# Mutating a nanobody against a phage tail terminator

An arginine at the end of a helix, with two histidines about a turn before it, was the landmark of this site on the tail terminator from Caudoviricetes. The site also took in a second helix and the loop following it.

Target sequence: MSDPYAELVSYLHEAGQVVYTELPHDAPLHRLPCIDLQPAGPDVRLGGLNALGGDLVSIDVDLYVPVAYWQAGKAAEHARALRHHLSRFRIQSMCVVDVTRPKKLPDRNEHIRRLGMTATLAVMA

Starting nanobody (VHH): DVQLQASGGGSVQAGGSLRLSCVASQNISSNDATGWYRQVPGSQRERVALIMGDWINYAGSVEGRFTISRDNAKNSIYLQMNNLKPEDSAVYYCRAFLYNDYWGQGTQVTVSS

Co-folded model of the target and the binder:
Amino acid sequence: MSDPYAELVSYLHEAGQVVYTELPHDAPLHRLPCIDLQPAGPDVRLGGLNALGGDLVSIDVDLYVPVAYWQAGKAAEHARALRHHLSRFRIQSMCVVDVTRPKKLPDRNEHIRRLGMTATLAVMA
Amino acid sequence: DVQLQASGGGSVQAGGSLRLSCVASQNISSNDATGWYRQVPGSQRERVALIMGDWINYAGSVEGRFTISRDNAKNSIYLQMNNLKPEDSAVYYCRAFLYNDYWGQGTQVTVSS
């Protein structure tokens, strides 16, 4: 059974993104822009017995950027491109079926800004 | 079907410069992830530079020496390679992440000491 987090990390890494699933305390400032992947609620059963079953897995995709990057308008462009890239993810066992419009998330500190989106994957059993 | 045509390779002395070009047969959006990879015989292709929107990523070995850019009006991506070293010798491939994963045919770069 393929792990949707591992597969998504690999896909984003191939596109040059810096990706975390457990964001380090002090790493964000010197590794920005970066992406943090987190679970977005419980998995939902997909399909019936005749459809071989599967799950809808939702993953929060949070883009962390420096304030200067944000103020230059680069974060919005990056998030739109990231959404576009995510929407094309597909492999034999899973694919992205939806990616929400990026939205500003609450500030963590004065140096960092965040844009969040949620990718929903159809994952086969 | 999308075709990517890479050009601009050649032979150069160490310290020299080359500019690679890759032209797509169909429009490439600024949101599409695109870039350059390289391969020496017997090794896997390695990422050199990628651009996606305003985000740019370089391999550590080329950072500060290579510059990727894009001209959407010409459906082209470029790699400016400065201060070339013998270890930069490879076949360079352009790549575009579209509905399918497309690669150019490659262009040879040879850097002599």

Residues are numbered sequentially along each chain, without an antibody numbering scheme. All structures and binding outcomes here came from computer prediction, not from measurement. Each round mutated the baseline, meaning the best design so far, and was compared with it. Mutated positions always belong to the binder.

## Round 1: L98→G

L98, in CDR3, only grazed target R88. Replacing it with glycine was predicted to impair binding, and the baseline stayed. The variant had no reliable pose. So slight a contact hardly explains the loss, but glycine may have made the loop too flexible.

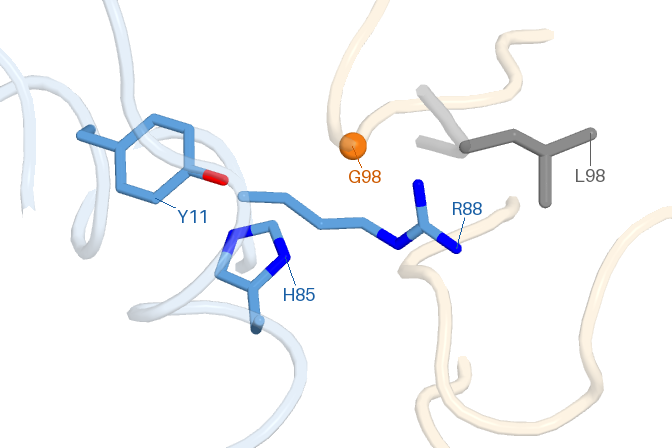
L98→G near target Y11, H85 and R88, with the old side chain gray, the new one orange and target residues blue. Dashes in these pictures mark polar contacts in a single prediction; the text follows the consensus of the predictions, so the two can differ.

## Round 2: D32→Q

In CDR1, D32 hydrogen-bonded to target H84 and formed a salt bridge with R88. Predicted affinity was lower with glutamine, which was not kept. No dependable binding mode emerged. Glutamine can hydrogen-bond but has no charge, so the salt bridge probably mattered.

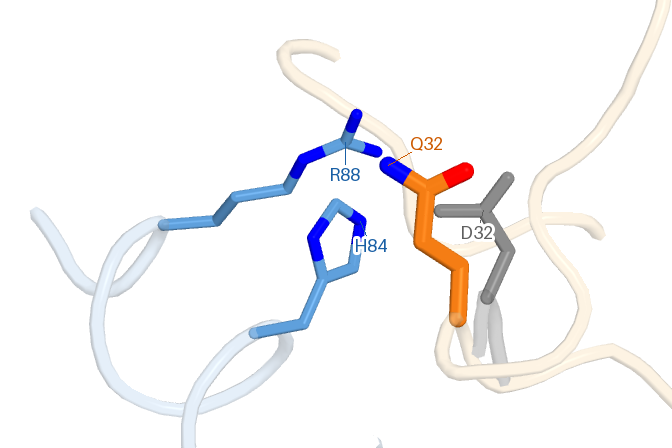
D32→Q beside target H84 and R88.

## Round 3: Y99→W

Y99 of CDR3 rested against target R88. The tryptophan variant was about level by the score, leaving the baseline unchanged. W99 also lay on R88, and binder F97 gained contact with target A15. The larger ring apparently offered little that tyrosine had not.

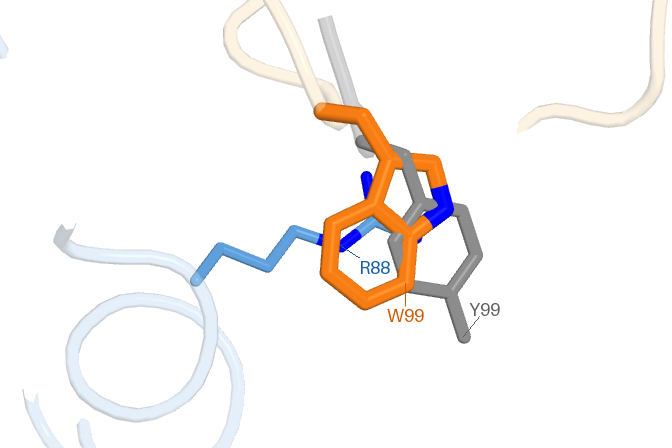
Y99→W next to target R88.

## Round 4: F97→I

F97, in CDR3, packed against target E14 and H85, while its backbone hydrogen-bonded to R88. Isoleucine was inferior by the score and was dropped. Its pose was uncertain. Although hydrophobic, this smaller, branched side chain may not have spanned the two helices as a flat ring did.

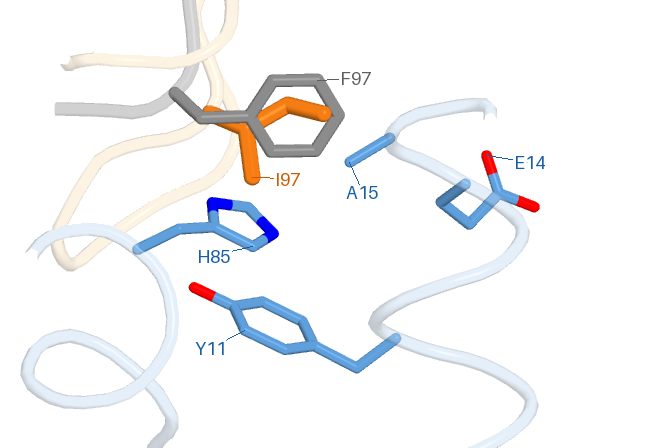
F97→I among target Y11, E14, A15 and H85.

## Round 5: F97→R

Arginine was next to replace the ring between target E14 and H85. It was predicted to impair binding, so F97 stayed. The complex could not be modelled with confidence. Arginine could in principle pair with E14, but both substitutions suggested that the ring's shape counted for more.

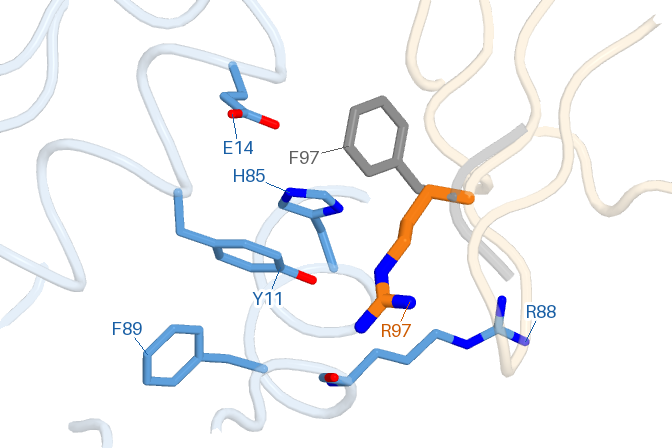
F97→R near target E14, H85 and R88.

## Round 6: D54→E

D54, in CDR2, lay against target E77. Lengthening it to glutamate left predicted affinity essentially unchanged, and the mutation was not adopted. E54 still touched E77, with their negative charges close together. Swapping one acid for another presumably did nothing to complement this acidic spot.

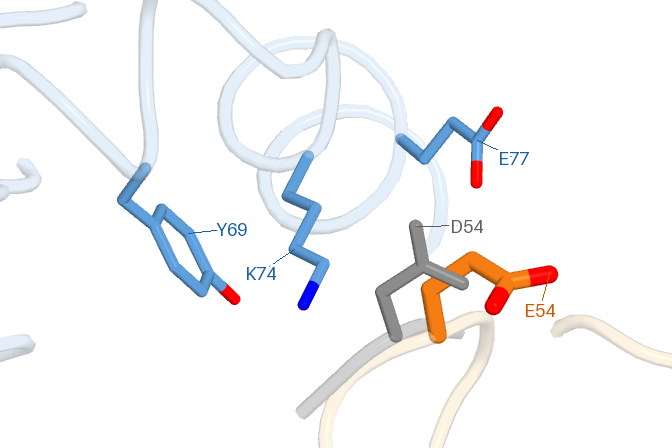
D54→E with target Y69, K74 and E77.

## Round 7: N31→L

N31 of CDR1 contacted target A81 and H84. Leucine was predicted to improve binding and entered the baseline. L31 kept both contacts and added R80. A nonpolar side chain probably suited the alanine methyl, the histidine ring and the arginine's carbon stem better than an amide did.

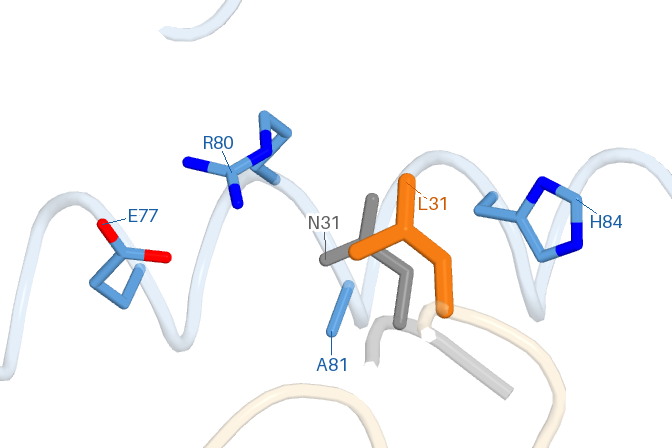
N31→L alongside target R80, A81 and H84.

## Round 8: S29→M

S29, also in CDR1, just brushed target H84. With methionine, predicted affinity was far lower, and serine was retained. No convincing pose was found. The old contact says little about why, though the longer side chain may have disturbed the loop carrying binder L31 and D32.

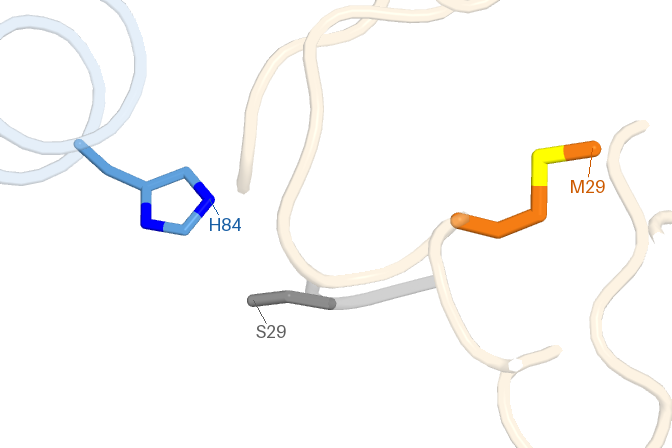
S29→M near target H84.

## Round 9: L50→F

At the start of CDR2, L50 sat against target A15. Phenylalanine proved far inferior by the score and was discarded. The variant lacked a trustworthy pose. A rigid ring probably needed more room than this end of the target helix allowed.

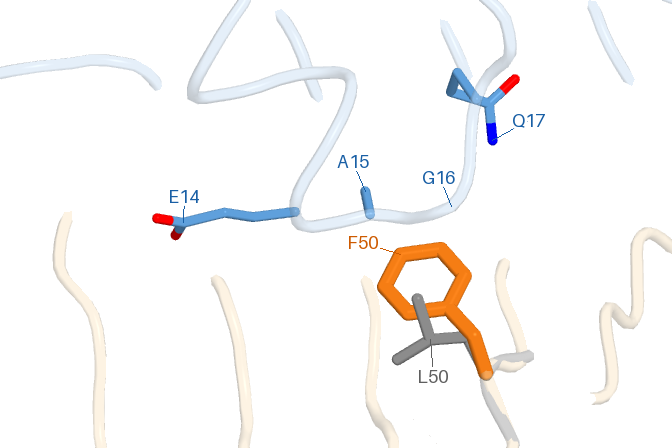
L50→F facing target E14, A15, G16 and Q17.

## Round 10: M52→Y

M52 of CDR2 nestled against target A81, L82 and H85. Tyrosine was predicted to impair binding severely, so the baseline held. Its placement on the target was unresolved. A broad ring with a hydroxyl likely fitted this largely nonpolar patch less well than slender, flexible methionine.

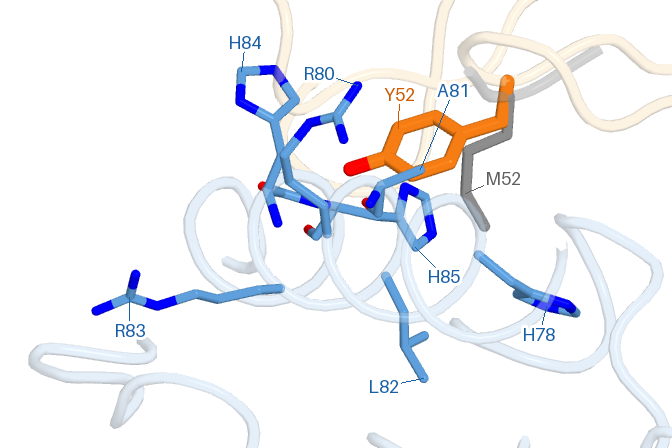
M52→Y against target A81, L82 and H85.

## Round 11: M52→H

Histidine offered a smaller ring in place of methionine's contacts with target A81, L82 and H85. Predicted affinity was much lower, and M52 remained. Again there was no reliable pose, suggesting that rigidity or polarity, beyond bulk alone, was unwelcome here.

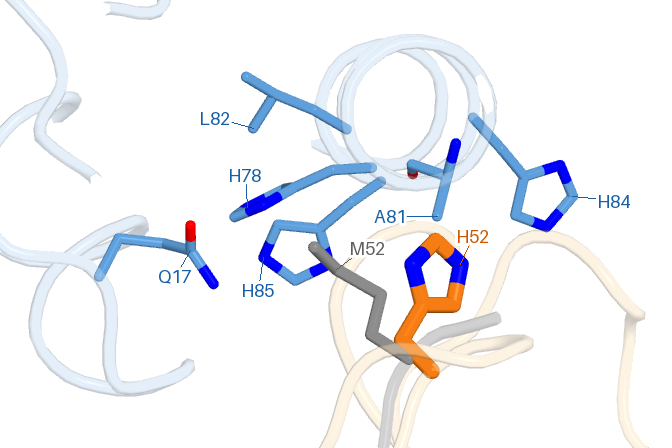
M52→H amid target Q17, A81, L82 and H85.

## Round 12: G53→M

G53, in CDR2, made only marginal contact with target A81. The methionine variant was greatly inferior by the score and was set aside. It yielded no credible complex. There may have been no room for a side chain, or the turn may have needed backbone angles that glycine adopts most easily.

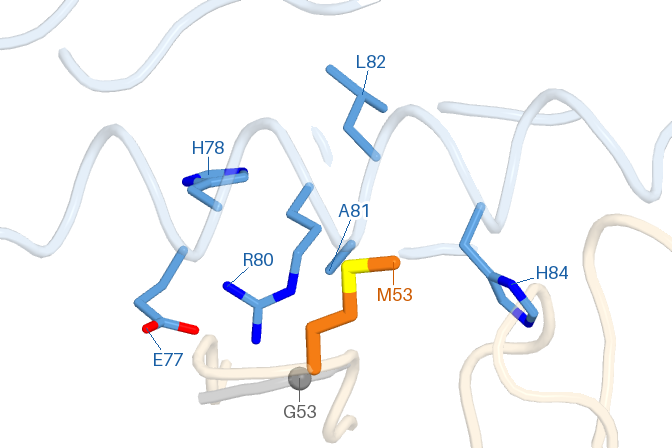
G53→M near target E77, H78 and A81.

## Round 13: W55→F/Y99→E

In the baseline, W55 of CDR2 touched target A15, G16, Q17 and H78, while Y99 leaned on R88. Predicted affinity was higher for the double mutant, and both mutations were carried forward.

F55 packed against target Q17, P33 and H78, and E99 made a backbone hydrogen bond with R90. Elsewhere, binder M52 gained contact with target Q17, D54 with K74, and N57 with G16. The smaller ring may have let CDR2 settle, and an acid may have suited the neighborhood of R88 and R90. Neither mutation was tested alone, so the credit could not be divided.

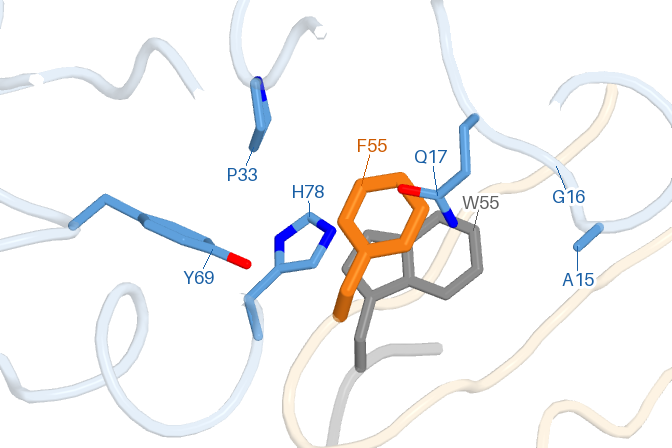
W55→F among target Q17, P33 and H78.

## Round 14: L31→V/G53→K

L31 covered target R80, A81 and H84, and G53 lightly touched E77 and A81. Together, valine and lysine were predicted to impair binding sharply, and neither was kept. The pose could not be established. Valine may have lacked leucine's reach, while lysine, like methionine before it, may have crowded position 53. Either or both could have been responsible.

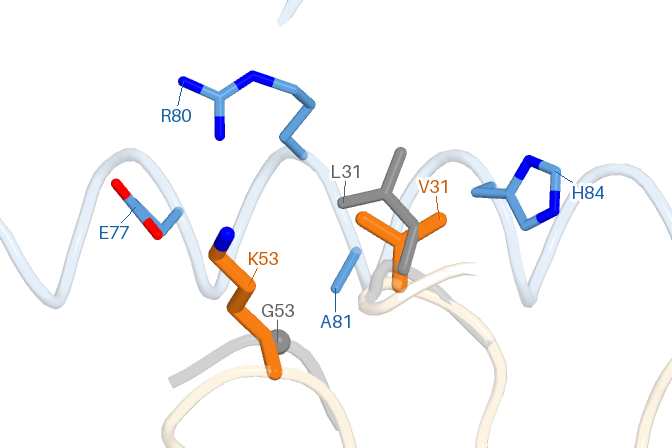
L31→V/G53→K with target E77, R80, A81 and H84.

## Round 15: L50→A

This round shortened L50, which still rested on target A15. The alanine variant was superior by the score and became the baseline.

A50 kept the A15 contact. Binder R47, in the framework, now packed against target H13 and hydrogen-bonded to it, and binder N57 hydrogen-bonded to the G16 backbone. Binder D54 lost its contacts with K74 and E77. Together with the phenylalanine result, this suggested that less bulk at position 50 let neighboring residues approach the target more closely.

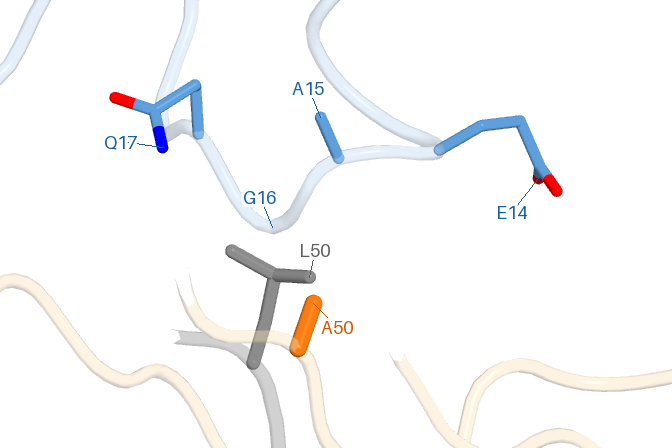
L50→A facing target E14, A15, G16 and Q17.

## Round 16: M52→T

M52 now contacted target Q17 as well as A81, L82 and H85. Threonine gave far lower predicted affinity and was rejected. No well-defined pose emerged. Being short and polar, it probably could not fill the patch, so methionine's combination of length, flexibility and hydrophobicity appeared important.

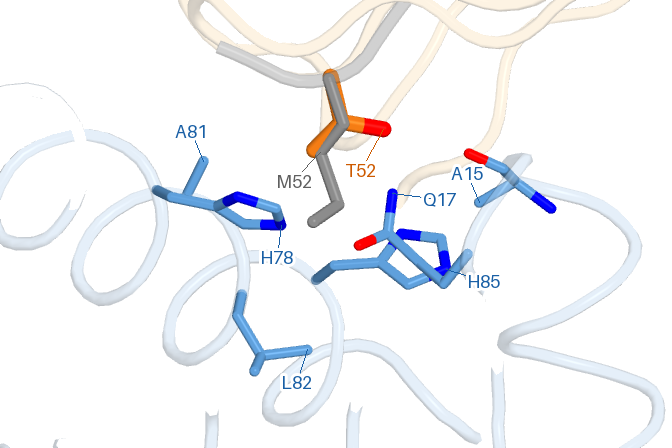
M52→T near target Q17, A81, L82 and H85.

## What the predictions favored at this site

The best design came from round 15 and carried N31→L/L50→A/W55→F/Y99→E. It was far superior to the starting nanobody by the score, and its interface was modelled with confidence.

Final sequence: DVQLQASGGGSVQAGGSLRLSCVASQNISSLDATGWYRQVPGSQRERVAAIMGDFINYAGSVEGRFTISRDNAKNSIYLQMNNLKPEDSAVYYCRAFLENDYWGQGTQVTVSS

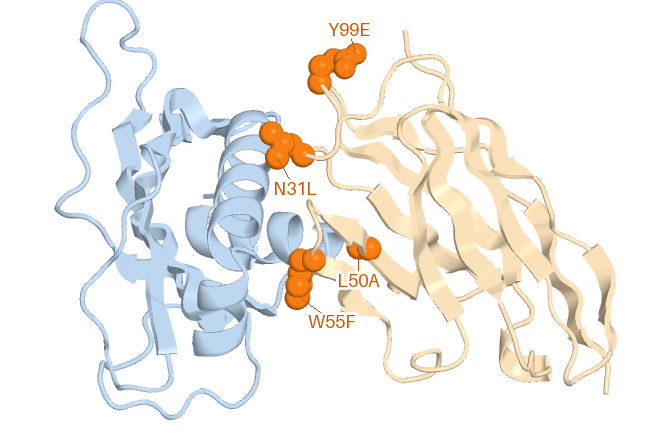
The final complex, with the target pale blue, the binder pale orange and side chains that differ from the start shown as orange spheres.

The predictions favored nonpolar packing along the target helix bearing A81. Binder L31 covered R80, A81 and H84, and flexible M52 reached A81, L82, H85 and nearby Q17. The aromatic ring of F97 bridged the helices, touching Y11, E14, A15 and H85. F55 lay against Q17, P33 and H78, although its benefit was never separated from that of E99, which had no clear contact in the final model.

Polar contacts surrounded this core. Target R88 paired with the acid of binder D32, which also hydrogen-bonded to H84, and with the backbones of F97 and L98. On the other side, binder R95 formed a salt bridge with target E14, while Y37, R47 and N57 hydrogen-bonded to the backbones of E14, H13 and G16, respectively. Those four binder residues were never mutated, so their importance rested on the model alone.

Small residues were favored at binder positions 29, 50 and 53, where serine, alanine and glycine did best among those tried. The predictions argued against adding bulk there, removing the charge at 32, replacing methionine 52 with a ring or a short polar residue, giving up the ring at 97, or putting glycine at 98.